# Recognition of a Collinsella HPr domain by a nanobody

A protein surface that mixes exposed hydrocarbon with charge makes conflicting demands on a partner. Nonpolar side chains favor being covered, while charged ones give up their water only at a cost. The site considered here, on an HPr domain-containing protein from Collinsella, sets methionine, valine, leucine and alanine among arginines, a histidine and an aspartate. All structures and binding changes described below come from computation, not from experiment.

Target sequence: MITISHVILSPQGLHARPIAQLCRCALDHASAIAVATRGNEADARDMVALMGLDARAGDELIITVEGPDEEPCAAAVRELCATAL

Starting nanobody: EVQLVESGGGTVQPGGSLRLSCEVSGTGFDIDLMGWDRQAPGKQRELVATIDTGGYPYYADSVKGRFAISRDKDKNTVYLEMNNLKPEDTAVYYCDVHYEDPRTGEDGQSWGQGTQVTVSS

Residues are numbered sequentially along each chain, without an antibody numbering scheme. Each mutant is made from, and compared with, the best design so far, called the template.

At the outset, the nanobody's CDR1 and CDR3 loops meet target H15, A16 and R17, with binder D32, E100 and D107 all forming salt bridges to the arginine. CDR2 lies against target C23, R24, L27 and M47, and framework residue L47 covers target V48 and M51.

## The surface around target M47

The CDR2 change T50P is predicted to boost binding. Threonine touches only target M47, whereas proline reaches V48 as well, although binder L33 loses contact with target A16 and A20. Replacing a hydroxyl-bearing side chain with a compact nonpolar ring plausibly suits this pair of hydrophobic residues. The mutant becomes the template.

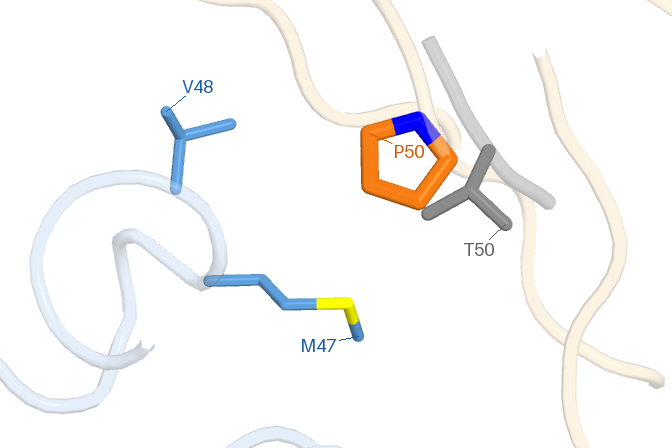
T50P beside target M47 and V48, with the old side chain in gray, the new one in orange and target residues in blue. Each close-up shows one of several predicted models, with close polar atoms joined by dashes; a bond that most other predictions lack is treated as absent in the text.

Y58W, also in CDR2, leaves predicted binding essentially unchanged. Tryptophan keeps the tyrosine's contacts with target C23 and M47, extends to L27 and D46, and hydrogen-bonds to the backbone of R45. Binder D61 also moves clear of the like-charged target D46, but P50 loses V48. Gains and losses may cancel, and tyrosine stays.

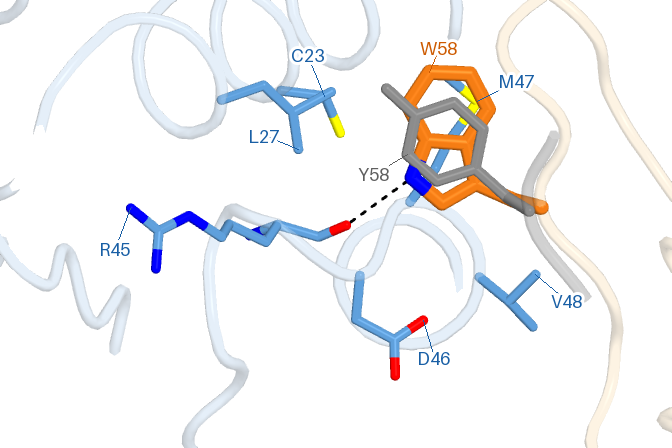
Y58W among target C23, L27, R45, D46, M47 and V48.

In CDR1, L33D is predicted to diminish binding sharply. Leucine rests against target M47, and with aspartate no reliable complex emerges. A likely reason is that a carboxylate is costly to bury beside a methionine and cannot replace leucine's nonpolar fit. Leucine is retained.

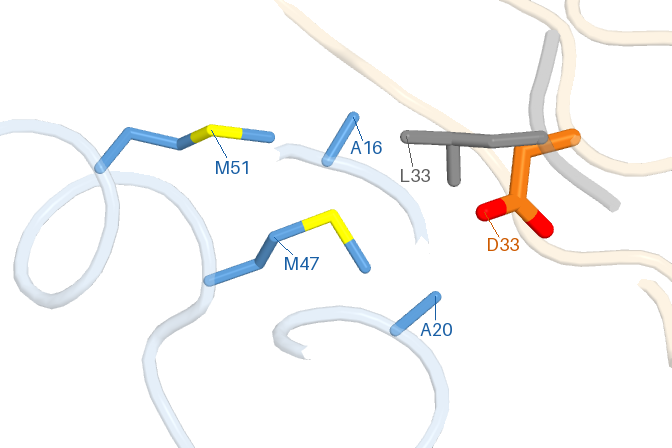
L33D laid onto the template's pose, near target A16, A20, M47 and M51.

## The face bearing target H15, A16 and R17

Combining P50T and Y56F in CDR2 with D107Y in CDR3 is predicted to diminish binding severely. The mutant cannot be placed on the target with confidence, so only the template's contacts are known. There, P50 covers target M47 and V48, and Y56 touches L27. Binder D107 lies against target Q12, hydrogen-bonds to H15 and pairs with R17. Losing the proline and the charge could both matter, but their shares are unknown, and none of the changes is kept.

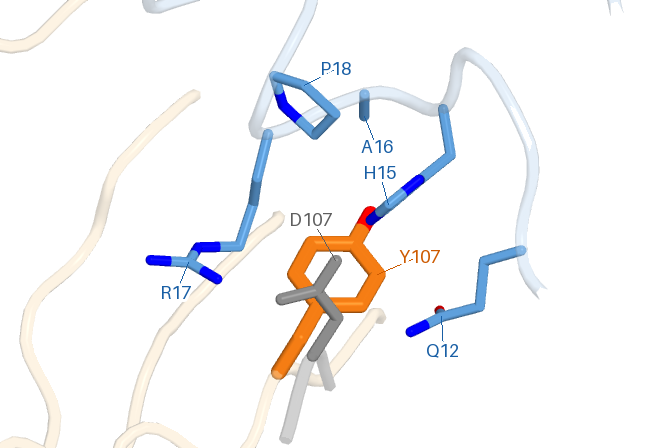
D107Y laid onto the template's pose, near target Q12, H15, A16, R17 and P18.

A large boost in binding is predicted for the CDR1 change D32Y. Aspartate forms a salt bridge with target R17. Tyrosine gives this up, but lies against both A16 and R17 and hydrogen-bonds to the arginine's backbone. With other binder carboxylates nearby, the charge may be redundant, and a ring that covers surface while anchoring to the main chain seems more useful. This mutant is the new template.

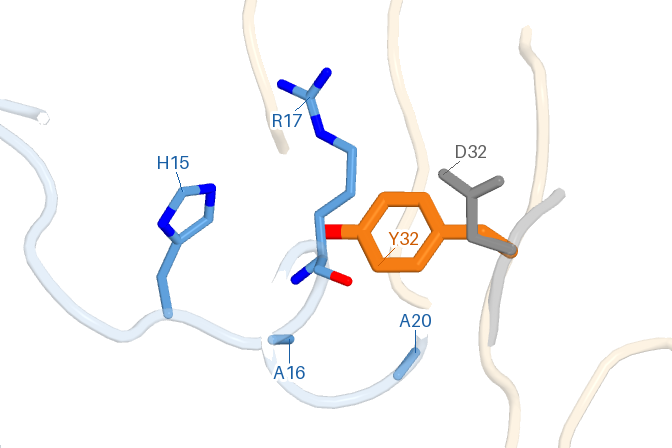
D32Y beside target H15, A16, R17 and A20.

## The stretch from target A16 to M47

L33H, at the neighboring position, is predicted to diminish binding greatly. Where leucine sits against target M47, histidine only grazes A16, M47 and M51, and a new contact between binder Y58 and target R45 does not compensate. As with aspartate, a polar group appears to fit this nonpolar spot poorly. The template keeps leucine.

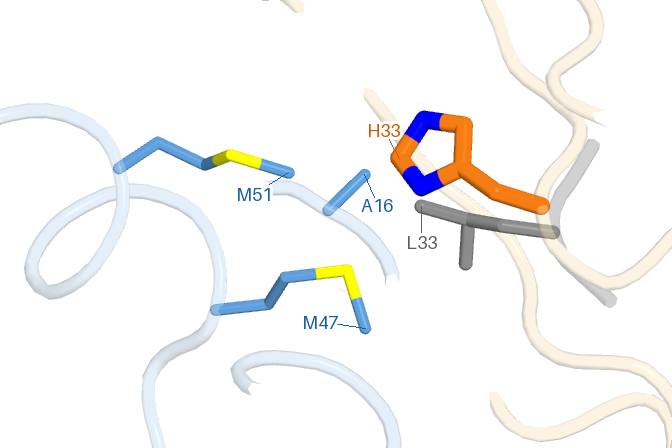
L33H near target A16, M47 and M51.

Together, D52L and G54D in CDR2 and H98W in CDR3 are predicted to boost binding. Position 52 trades its salt bridge with target R24 for a nonpolar contact with M47. The bridge passes to D54, where glycine had scarcely reached the arginine. Tryptophan meets target A16 as histidine did, and binder Y58 gains contact with target R45. The arrangement may help by covering more of the methionine while leaving R24 paired, though no single change can be credited. All three are carried forward.

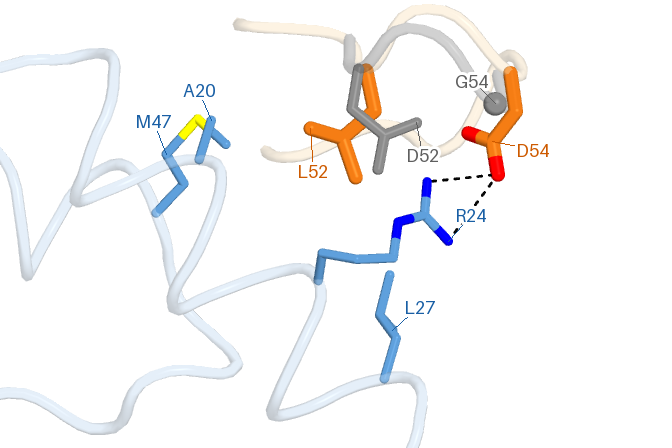
D52L and G54D with target A20, R24, L27 and M47.

## CDR2 and target C23, R24 and D46

The change Y58E is predicted to diminish binding. Tyrosine spans target C23, R45, D46 and M47, while glutamate touches D46 and V48, bringing its negative charge close to the aspartate. Binder L52 and Y56 pick up contact with target C23, and D61 draws away from D46, but Y32 loses its backbone hydrogen bond. Repulsion and lost coverage probably both contribute, and the change is discarded.

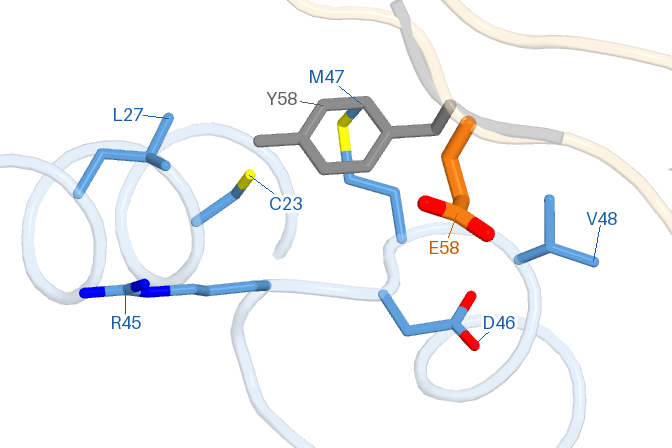
Y58E among target C23, L27, R45, D46, M47 and V48.

Predicted binding also diminishes with L52I. Leucine contacts target M47, but its isomer only brushes R24, L27 and M47. Isoleucine branches closer to the backbone, which may keep it from settling against the methionine. Equally hydrophobic side chains need not be interchangeable, and leucine remains.

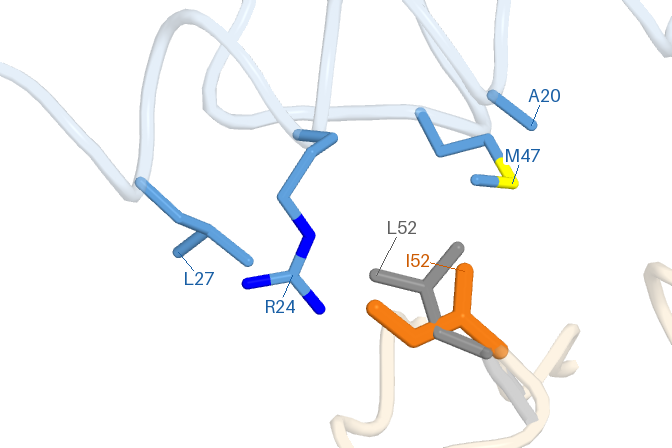
L52I near target A20, R24, L27 and M47.

The mutant carrying Y58S, with W98Y and D107T in CDR3, is predicted to bind about as well as the template. Serine gives up most of the tyrosine's reach but touches target M47 and hydrogen-bonds to its backbone. Y98 still meets target A16, and T107 touches R17 without the salt bridge or the bond to H15. Elsewhere, binder Y32 and L52 reach target A20, L52 also reaches C23, and D61 is no longer close to D46. These adjustments may offset the losses. The template stands.

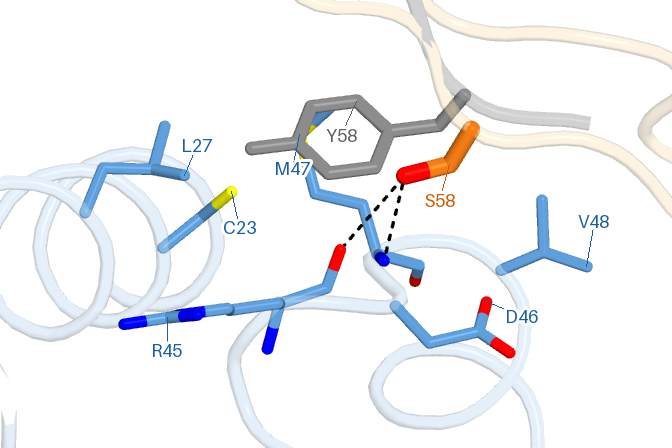
Y58S among target C23, L27, R45, D46, M47 and V48.

Y59R, further along CDR2, is predicted to diminish binding. Tyrosine lies at the fringe of target D46 and V48, and arginine merely skims V48, forming no salt bridge with the aspartate. Binder L47 loses its contact with V48, so the cost may be indirect. The change is not adopted.

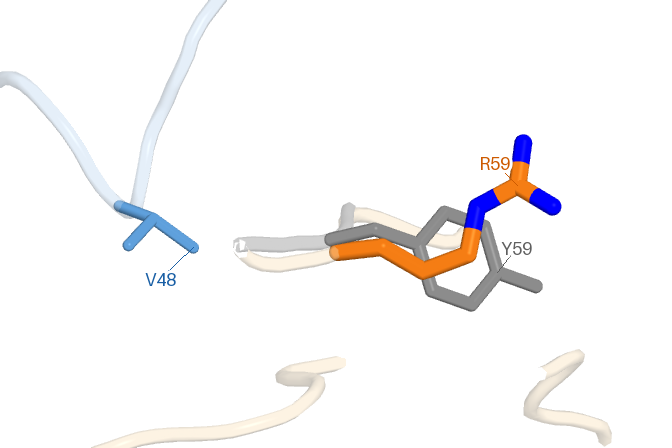
Y59R beside target V48.

With D54S, the model predicts no appreciable shift in binding. Aspartate forms a salt bridge with target R24, which serine hardly reaches. The bridge thus seems to add little, perhaps because water competes well for both charges. Aspartate stays in the template.

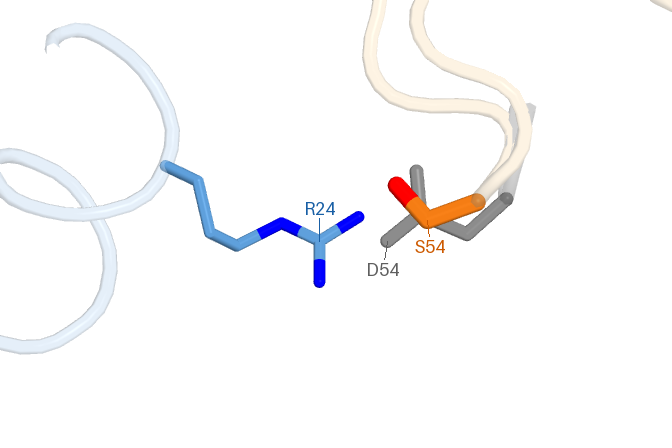
D54S beside target R24.

## The flanks at target R17 and R45

Y32R, D54N and W98Y in combination are predicted to diminish binding drastically. No dependable pose is found. In the template, Y32 covers target A16 and R17, D54 pairs with R24, and W98 touches A16. Changes at 54 and 98 have been tolerated in other mutants, so suspicion falls on the new positive charge beside target R17, although this mutant cannot isolate it. The set is rejected.

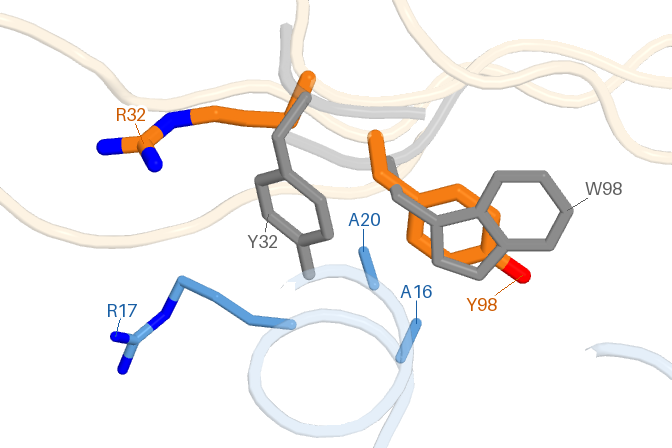
Y32R and W98Y laid onto the template's pose, near target A16, R17 and A20.

For Y58I, the prediction is greatly diminished binding. Isoleucine keeps contact with target C23, D46 and M47 and loses only R45. That difference does not readily explain so large an effect, especially as the serine mutant gives up more. Tyrosine is kept.

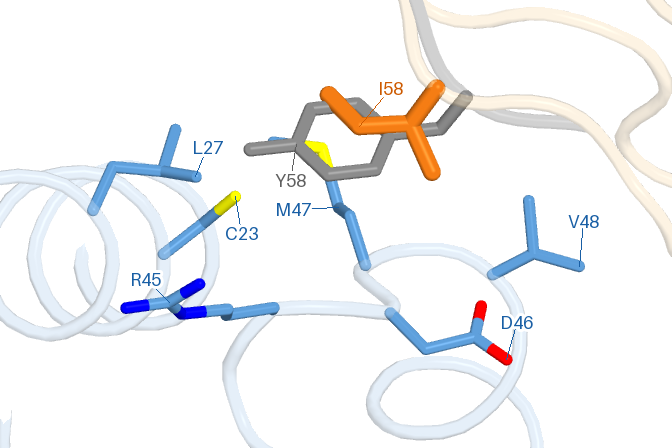
Y58I among target C23, L27, R45, D46, M47 and V48.

Y32L, joined by G105R and D107K in CDR3, is predicted to diminish binding heavily. The model yields no trustworthy complex. The changes remove the ring and backbone hydrogen bond of Y32, put arginine where glycine skirts target R17, and reverse the charge that engages H15 and R17. Repulsion from R17 is a reasonable inference, but it cannot be separated from the loss of tyrosine. None of these is carried forward.

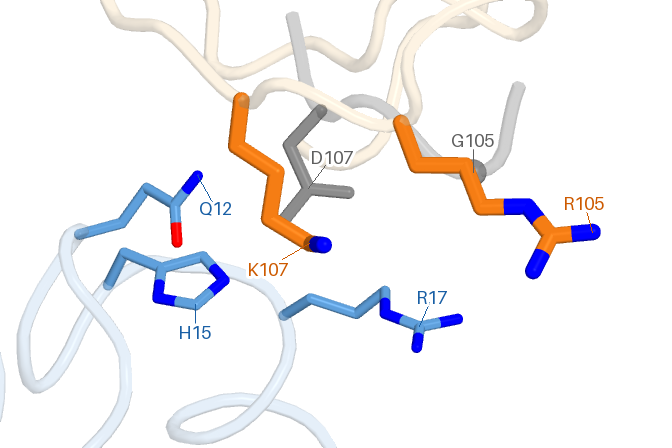
D107K and G105R laid onto the template's pose, near target Q12, H15 and R17.

Y58H is predicted to diminish binding steeply. Histidine retains target C23 and M47 and hydrogen-bonds to the backbones of R45 and M47, while binder L52 gains target A20. It lacks the tyrosine's broader contact with R45 and D46, yet the contacts alone leave the size of the loss unexplained. The template is unaltered.

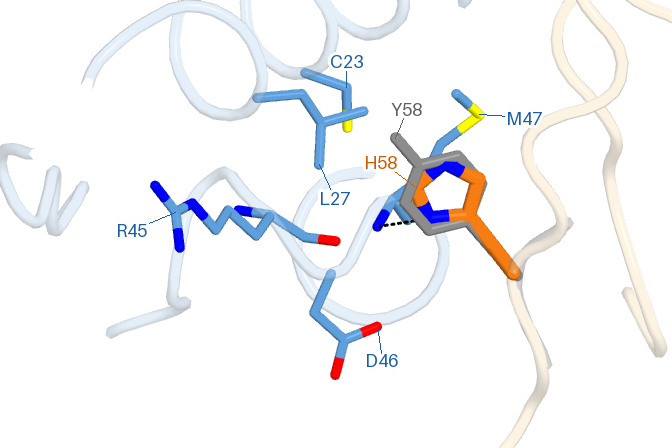
Y58H among target C23, L27, R45, D46 and M47.

## CDR1 and target A16 to A20

On its own, Y32R is predicted to diminish binding by a wide margin. Arginine still touches target R17 but loses the tyrosine's contact with A16 and its backbone hydrogen bond. Binder Y58 also loses target R45, while L52 gains A20. Like charges meeting probably add to the cost, and this change could account for much of the decline in the earlier combination containing it. Y32 stays.

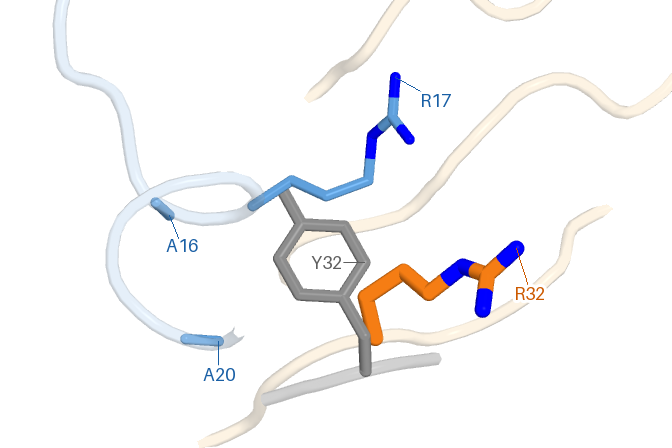
Y32R beside target A16, R17 and A20.

The combination of L33I, G105T and D107T is predicted to diminish binding profoundly. Isoleucine keeps target M47 and adds A20, while T105 makes no lasting contact where glycine had just reached R17. T107 touches target R17 but loses the salt bridge and the bond to H15. Binder Y32 gains A20 and forfeits its backbone hydrogen bond. Weakened polar anchoring around R17 may be involved, but D107T is tolerated in another combination, and the cause remains unassigned. The changes are dropped.

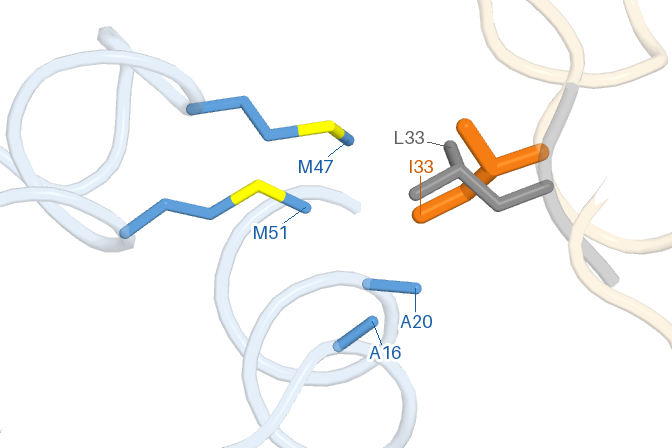
L33I near target A16, A20, M47 and M51.

## The whole interface

The best design carries D32Y, T50P, D52L, G54D and H98W. It is predicted to bind far better than the starting nanobody, and its interface is modelled with confidence.

Final nanobody: EVQLVESGGGTVQPGGSLRLSCEVSGTGFDIYLMGWDRQAPGKQRELVAPILTDGYPYYADSVKGRFAISRDKDKNTVYLEMNNLKPEDTAVYYCDVWYEDPRTGEDGQSWGQGTQVTVSS

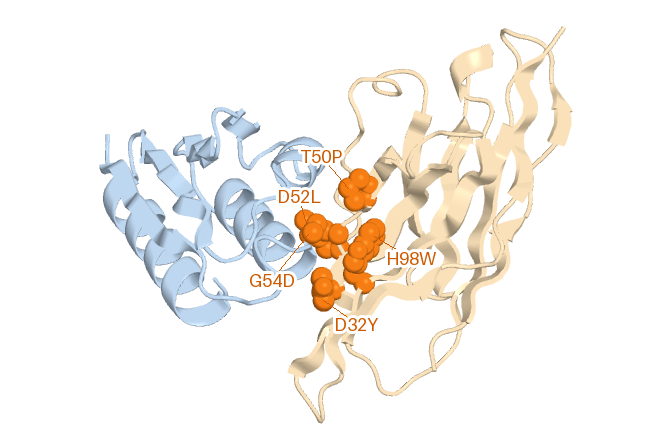
The final complex, with the target in pale blue, the binder in pale orange and the side chains that differ from the start as orange spheres.

The predictions favor a well-fitted nonpolar cover for target M47 and V48, supplied by binder L33, P50 and L52, with framework L47 reaching V48 and M51. Aspartate and histidine are strongly disfavored at 33, and shape matters at 52, where leucine outperforms isoleucine.

At target A16 and R17, they favor tyrosine at binder position 32, giving both surface contact and a backbone hydrogen bond. An aromatic residue at 98 and aspartate at 107 accompany it, although neither is tested alone. Positive charge is best avoided at 32, and probably elsewhere near R17.

Near target C23, D46 and M47, binder position 58 does well with tyrosine or tryptophan and poorly with glutamate, isoleucine or histidine. Serine is accommodated there in the company of other changes. Position 59 prefers tyrosine to arginine, while the salt bridge from 54 to target R24 appears optional. Overall, the predictions favor close fit at the hydrophobic center and an aromatic anchor beside R17 over pairing every available charge.